User: The target is a carrier domain-containing protein from Gammaproteobacteria.

Target sequence: MWCNHVIIKINHREEFMDTLIELLTNTFGIDESEINRYKTLEDMGLDSICIVELQVEIERKFSKKDGSLTLINTDTLDNILMKLDDI

Starting binder: SNDEARDARLVAIIREILRGVIALLDELRRRVNNGDLIARIVEDIIDQILEGFEEAEDVIDEIKDPDAKDQYRAAVRILKNRLRQLEERIAALQ

The predicted pose of the binder on its target:
């Protein structure tokens, strides 16, 4: 059961990552070539209000309570996924 | 459409107001982090933030697209939550 549980979590995380990338490209107009797991939101070109707008969209896309996610300019995509797992 | 063009202008205004609110929240956070809690300065920053919320909410009320209206109402709620958290930290330091 341990191997199956880990495999399910990995697949779920990849699906969430794909959703985040699609949101950044389609809704926020970030060029897919500029999206990198190691870049921060600031490095990808998101300013302060864009980060608030992104938080709204992520909370809705992943059915999270308003304000439960806290995004900051130094978050990477991996940081966002970890925060989503915690809420 | 004329409604879409008007809403786009309102959104630009709302974004500008909220950028100002975020800058004030960042200044307040830095002061709280550094223990720089001179009462008149802190109160003035909070008053400006609250005024920014009122201004943003007035403009949001004029948006016709319900999805955009709800989006920016959510953005305002997020920023109000940030202010509340800072106010709690200020109270705890007193």
């Amino acid at each position: 059961m341990w191997c199956n549980h880990v495999i399910i979590k990995i697949n779920h995380r990849e699906e969430f990552m794909d959703t985040l990338i699609e949101l950044l490209t389609n809704t926020f107009g970030i060029d897919e070539s500029e999206i990198n797991r190691y870049k921060t939101l600031e490095d990808m070109g998101l300013d302060s209000i864009c980060i608030v707008e992104l938080q709204v969209e992520i909370e809705r896309k992943f059915s999270k309570k308003d304000g439960s996610l806290t995004l900051i300019n130094t978050d990477t995509l991996d940081n966002i996924l970890m925060k989503l797992d915690d809420i | 459409s004329n409604d879409e063009a008007r809403d786009a202008r309102l959104v630009a205004i709302i974004r500008e107001i909220l950028r100002g609110v975020i800058a004030l929240l960042d200044e307040l956070r830095r002061r709280v982090n550094n223990g720089d809690l001179i009462a008149r300065i802190v109160e003035d920053i909070i008053d400006q933030i609250l005024e920014g919320f009122e201004e943003a909410e007035d403009v949001i009320d004029e948006i016709k697209d319900p999805d955009a209206k709800d989006q920016y109402r959510a953005a305002v709620r997020i920023l109000k939550n940030r202010l509340r958290q800072l106010e709690e930290r200020i109270a705890a330091l007193q």

Reply: Every structure here is a computed model, so each effect on binding is a prediction rather than a measurement.

User: In the first trial, does the binder's A75F variant bind less or more avidly than the starting baseline?

Reply: Far less avidly, by prediction. Ala75, on the binder's third helix, just grazes target Val52 and Val56. With phenylalanine, no reliable complex emerges, suggesting that the ring has too little room.

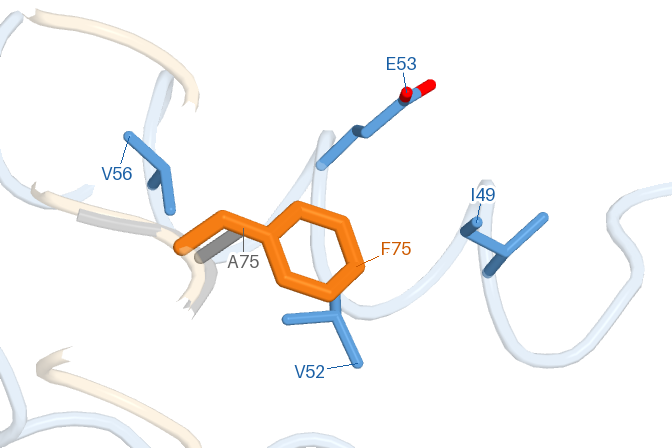
A75F beside target Ile49, Val52, Glu53 and Val56, with the old side chain gray, the new one orange and target residues blue. Throughout, dashed lines are the polar contacts of just the one model drawn; the text goes by what most predictions agree on, which may be fewer bonds.

User: Do A74E and A75M together improve or worsen binding?

Reply: They are predicted to worsen it greatly. Binder Ala74 rests against target Val56, and enlarging both alanines leaves the placement uncertain. Crowding or the new charge could be responsible, but neither replacement is isolated.

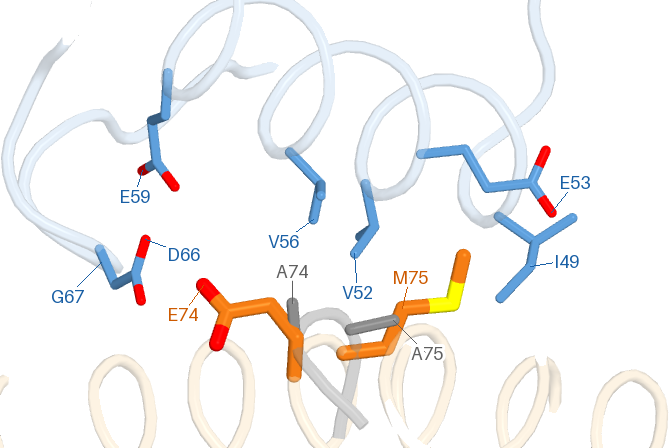
A74E and A75M with target residues including Val52, Val56 and Asp66.

User: Assume D26Q is introduced. Is binding predicted to drop?

Reply: Yes, steeply. Asp26, on the binder's first helix, has no steady contact with the target, yet glutamine yields no dependable arrangement. The contacts don't explain this.

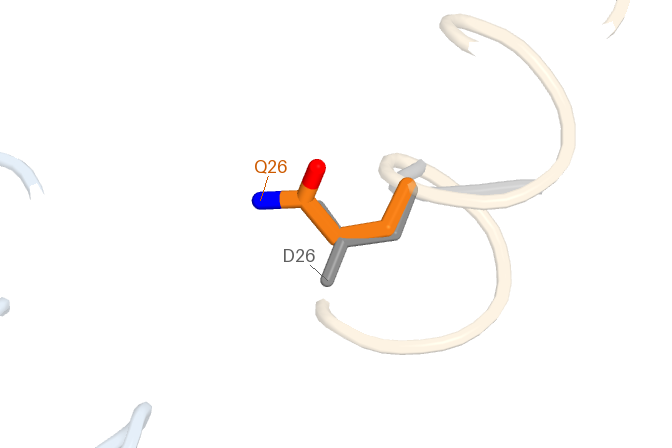
D26Q laid onto the baseline's pose, with no target residue close enough to draw.

User: Does A74Q make this a weaker binder?

Reply: Yes, much weaker in the prediction. Like alanine, the glutamine touches target Val56, and it also reaches target Asp66 with a hydrogen bond. However, the binder shifts, so accommodating the longer side chain may cost more than the bond gains.

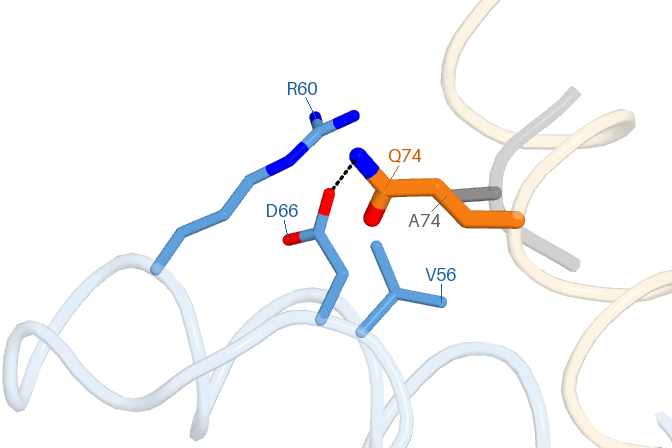
A74Q with target Val56, Arg60 and Asp66.

User: With A75G, does the binder hold on any differently?

Reply: Yes, its predicted hold is far poorer. The methyl group near target Val52 and Val56 is gone, and no clear binding mode remains. Glycine also tends to destabilize helices, so alanine may offer both a close fit and helical support.

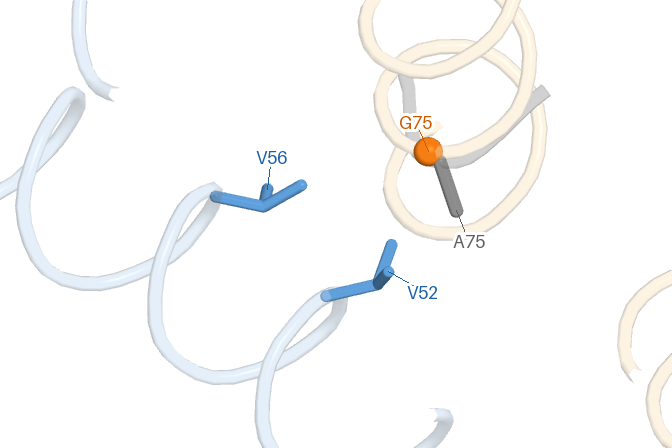
A75G with target Val52 and Val56.

User: What do A75H and R77Y do to the strength of the complex?

Reply: They are predicted to weaken it severely, with no trustworthy placement. Histidine adds bulk near target Val52 and Val56, while tyrosine cannot reproduce binder Arg77's salt bridge to target Asp66. Either could be costly.

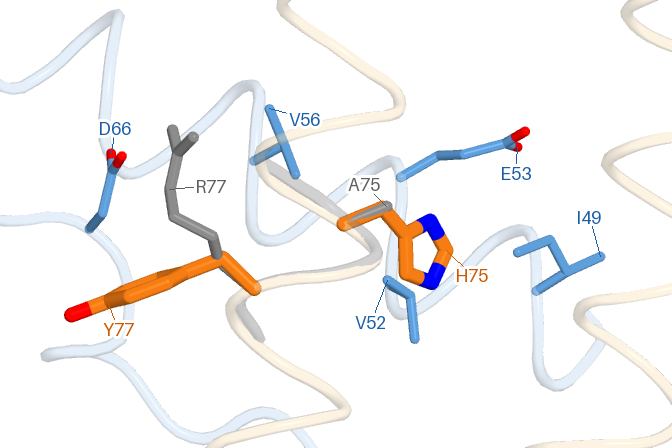
A75H and R77Y laid onto the baseline's pose, with target residues including Val52, Val56 and Asp66.

User: Does the D67W variant bind less or more avidly?

Reply: About equally avidly, as modeled. Asp67, on the binder's third helix, only brushes target Arg60, whereas tryptophan lies against it. Aromatic rings suit arginine, but this contact brings no clear gain, and the baseline stays.

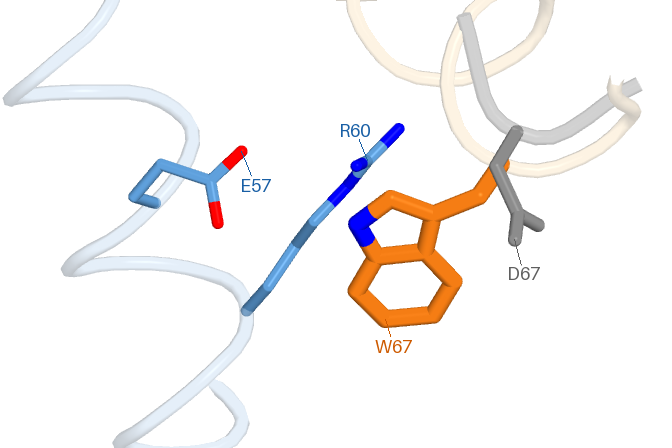
D67W with target Glu57 and Arg60.

User: Do I22P and R77K improve or worsen binding?

Reply: They worsen predicted binding substantially. Binder Ile22 covers target Ser48 and Ile49, but proline retains only Ser48. Binder Arg15 and Arg19 also stop nestling against Ile49, possibly because proline distorts the first helix. Meanwhile, Lys77 scarcely reaches target Asp66, losing the salt bridge, so both replacements may contribute.

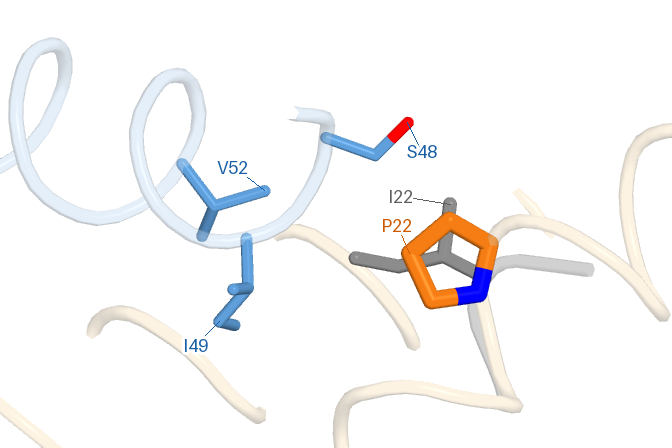
I22P with target Ser48, Ile49 and Val52.

User: Suppose Y72F is introduced. Is binding predicted to drop?

Reply: Yes, sharply. Binder Tyr72 leans on target Glu53 and hydrogen-bonds to it. Phenylalanine keeps the ring but lacks the hydroxyl, and the binder finds no convincing position. That suggests the hydrogen bond is an important anchor.

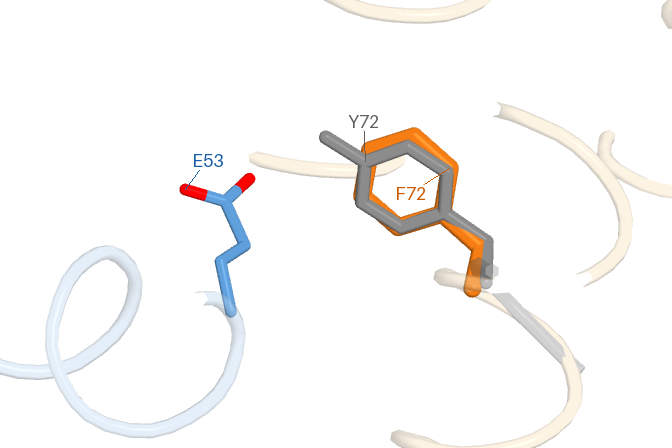
Y72F laid onto the baseline's pose, with target Glu53.

User: Do V32I and I78V make this a weaker binder?

Reply: No, a stronger one by prediction, and both enter the baseline. Binder residue 32 has no steady target contact in either form. Val78 keeps isoleucine's contact with target Gln55 and adds target Val52. Binder Ile22 now meets Val52 too, and binder Arg82 hydrogen-bonds to Gln55. The smaller valine may allow closer seating, though its effect cannot be separated from that of V32I.

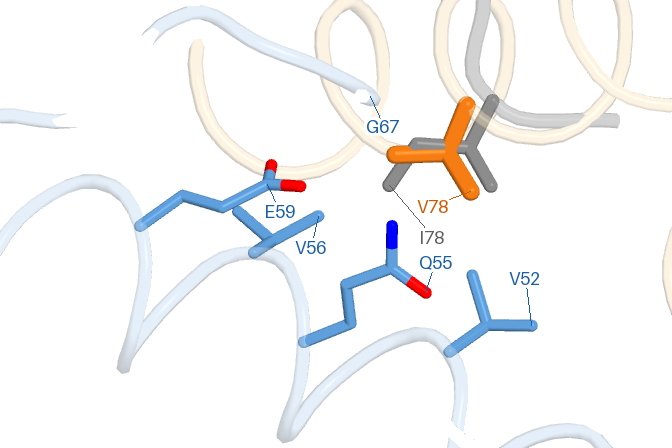
I78V with target residues including Val52, Gln55 and Val56.

User: With R15F and V78A, does the binder hold on any differently?

Reply: Yes, it is predicted to lose much of its hold, with no well-defined complex. Binder Arg15 lies along target Ile49 and forms a salt bridge with target Glu53, which phenylalanine cannot do. Alanine also offers target Val52 and Gln55 less surface than valine. Either loss could matter.

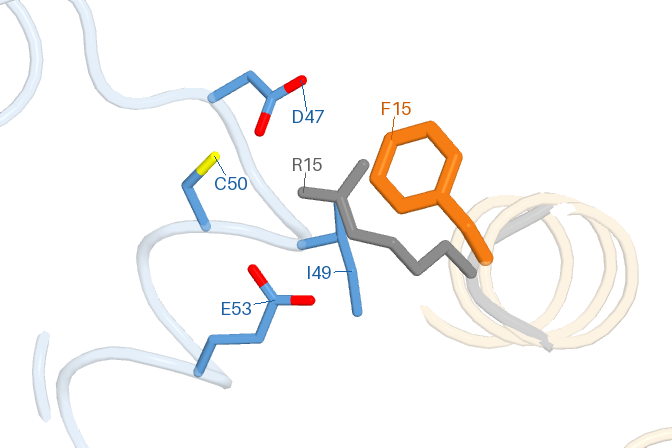
R15F laid onto the baseline's pose, with target Asp47, Ile49, Cys50 and Glu53.

User: What do I22L and A74I do to the strength of the complex?

Reply: They weaken the modeled complex considerably. Leu22 still meets target Ser48, Ile49 and Val52, and Ile74 still meets target Val56, but binder Asp70 loses its backbone hydrogen bond to target Arg60. Bulk at 74 may push that region away, although the leucine could contribute.

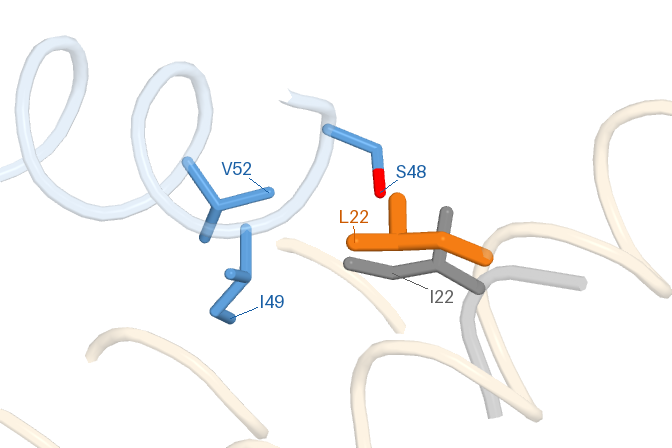
I22L with target Ser48, Ile49 and Val52.

User: Does the variant with I14T and N81A bind less or more avidly?

Reply: More avidly, by prediction, so both are carried forward. Binder residue 14, on the first helix, makes no steady target contact before or after. Asn81 hydrogen-bonds to the backbone of target Asp66, while alanine merely skims target Gly67. That bond appears dispensable, but the contacts neither explain the gain nor show which replacement supplies it.

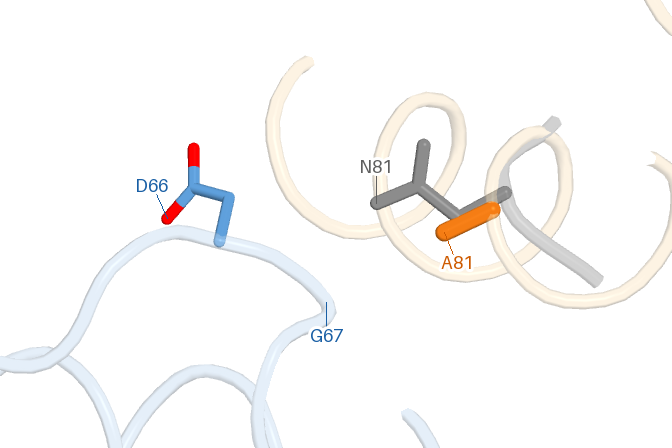
N81A with target Asp66 and Gly67.

User: Do R15K and V78S improve or worsen binding?

Reply: They are predicted to worsen it greatly. Lys15 preserves the contact with target Ile49 and the salt bridge to target Glu53. Ser78 trades valine's snug fit against target Gln55 for a hydrogen bond, and binder Arg77 no longer presses against target Asp66. Losing nonpolar surface at 78 is a plausible cause, though the lysine is not tested alone.

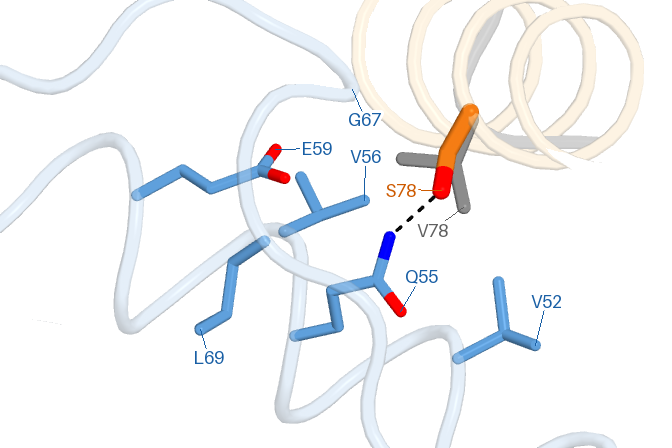
V78S with target residues including Val52, Gln55 and Gly67.

User: Assume Q71F is introduced. Is binding predicted to drop?

Reply: No, it is predicted to rise, and Q71F joins the baseline. Gln71, on the binder's third helix, only lightly touches target Glu53, Val56, Glu57 and Arg60, whereas phenylalanine settles against them all. The ring probably covers the valine and the nonpolar stems of the charged side chains. A close approach between binder Arg77 and target Arg60, both positive, also disappears.

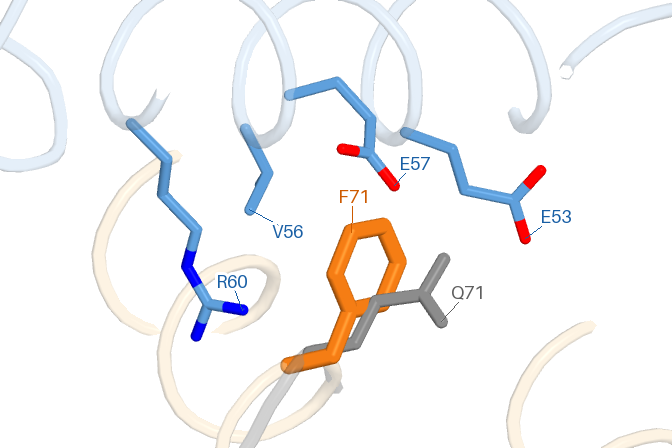
Q71F with target Glu53, Val56, Glu57 and Arg60.

User: Does A74S make this a weaker binder?

Reply: No, it is predicted to be roughly equivalent, and the baseline keeps alanine. Serine maintains the contact with target Val56 and adds hydrogen bonds to target Arg60 and Asp66. It seems small enough to fit, but its bonds may only repay the cost of shedding water.

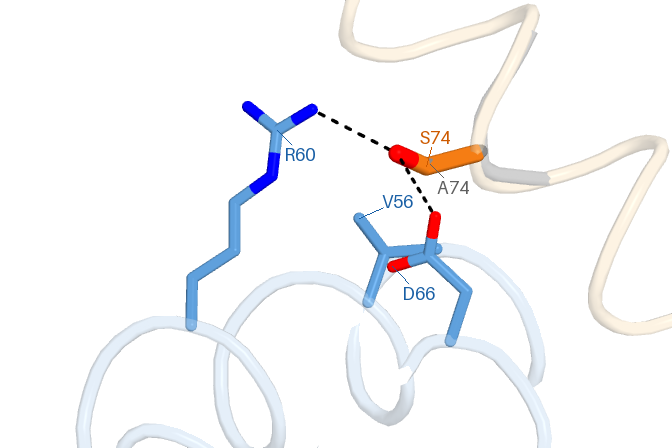
A74S with target Val56, Arg60 and Asp66.

User: With E54G and E62Q, does the binder hold on any differently?

Reply: Not really, as its predicted hold is about the same. Both positions lie on the binder's second helix, without steady target contact before or after, which fits the neutral result. The baseline is unchanged.

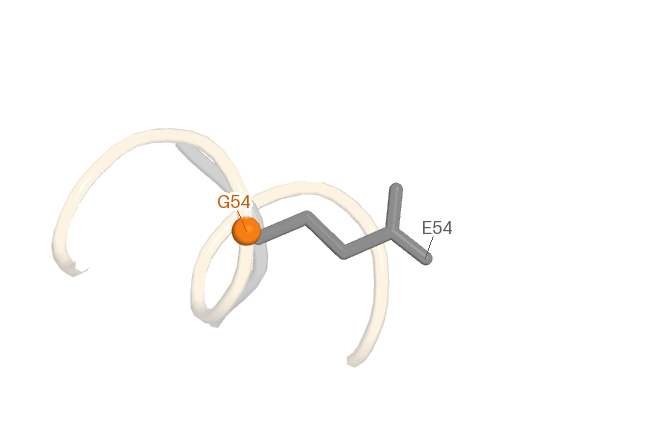
E54G, with no target residue close enough to draw.

User: Which design is best overall?

Reply: The baseline carrying I14T, V32I, Q71F, I78V and N81A. It is predicted to bind far better than the starting design, with a confidently modeled interface.

Final binder: SNDEARDARLVAITREILRGVIALLDELRRRINNGDLIARIVEDIIDQILEGFEEAEDVIDEIKDPDAKDFYRAAVRVLKARLRQLEERIAALQ

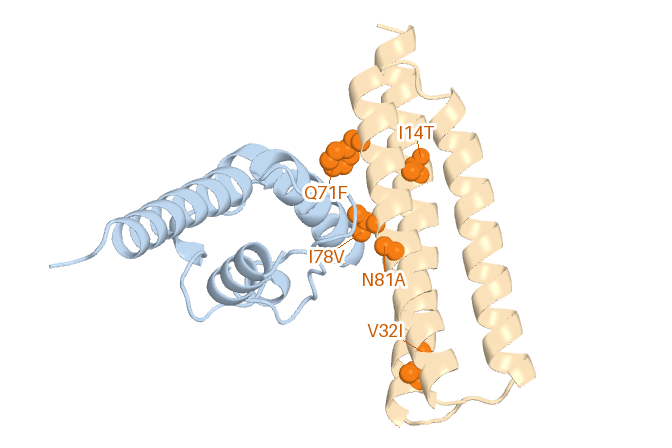
The final complex, with the target pale blue, the binder pale orange and side chains that differ from the start as orange spheres.

User: What does this target want from a binder?

Reply: The predictions favor nonpolar cover for the target's helical face around Ile49, Val52 and Val56. On the binder's first helix, Leu18 and Ile22 supply it. On the third, an aromatic ring at 71 spans target Glu53 to Arg60, Leu79 meets target Val52, and a compact, branched Val78 sits against target Gln55 and Gly67. The models favor small side chains at the close approaches, with alanine at 75 and alanine or serine at 74.

Around this patch, they favor matched polar partners. Binder Arg15 and Tyr72 engage target Glu53, while binder Arg19 and Arg77 pair with target Asp47 and Asp66, respectively. Binder Asp70 pairs with target Arg60, and binder Arg82 hydrogen-bonds to target Gln55 and the backbone of target Leu71.

The predictions argue against bulk at 74 or 75, glycine at 75, removing Tyr72's hydroxyl and, for unclear reasons, glutamine at 26. Proline at 22, replacing Arg15 or Arg77, and shrinking 78 below valine also look risky, though that evidence comes only from paired replacements. Extra hydrogen bonds alone do not ensure better predicted binding.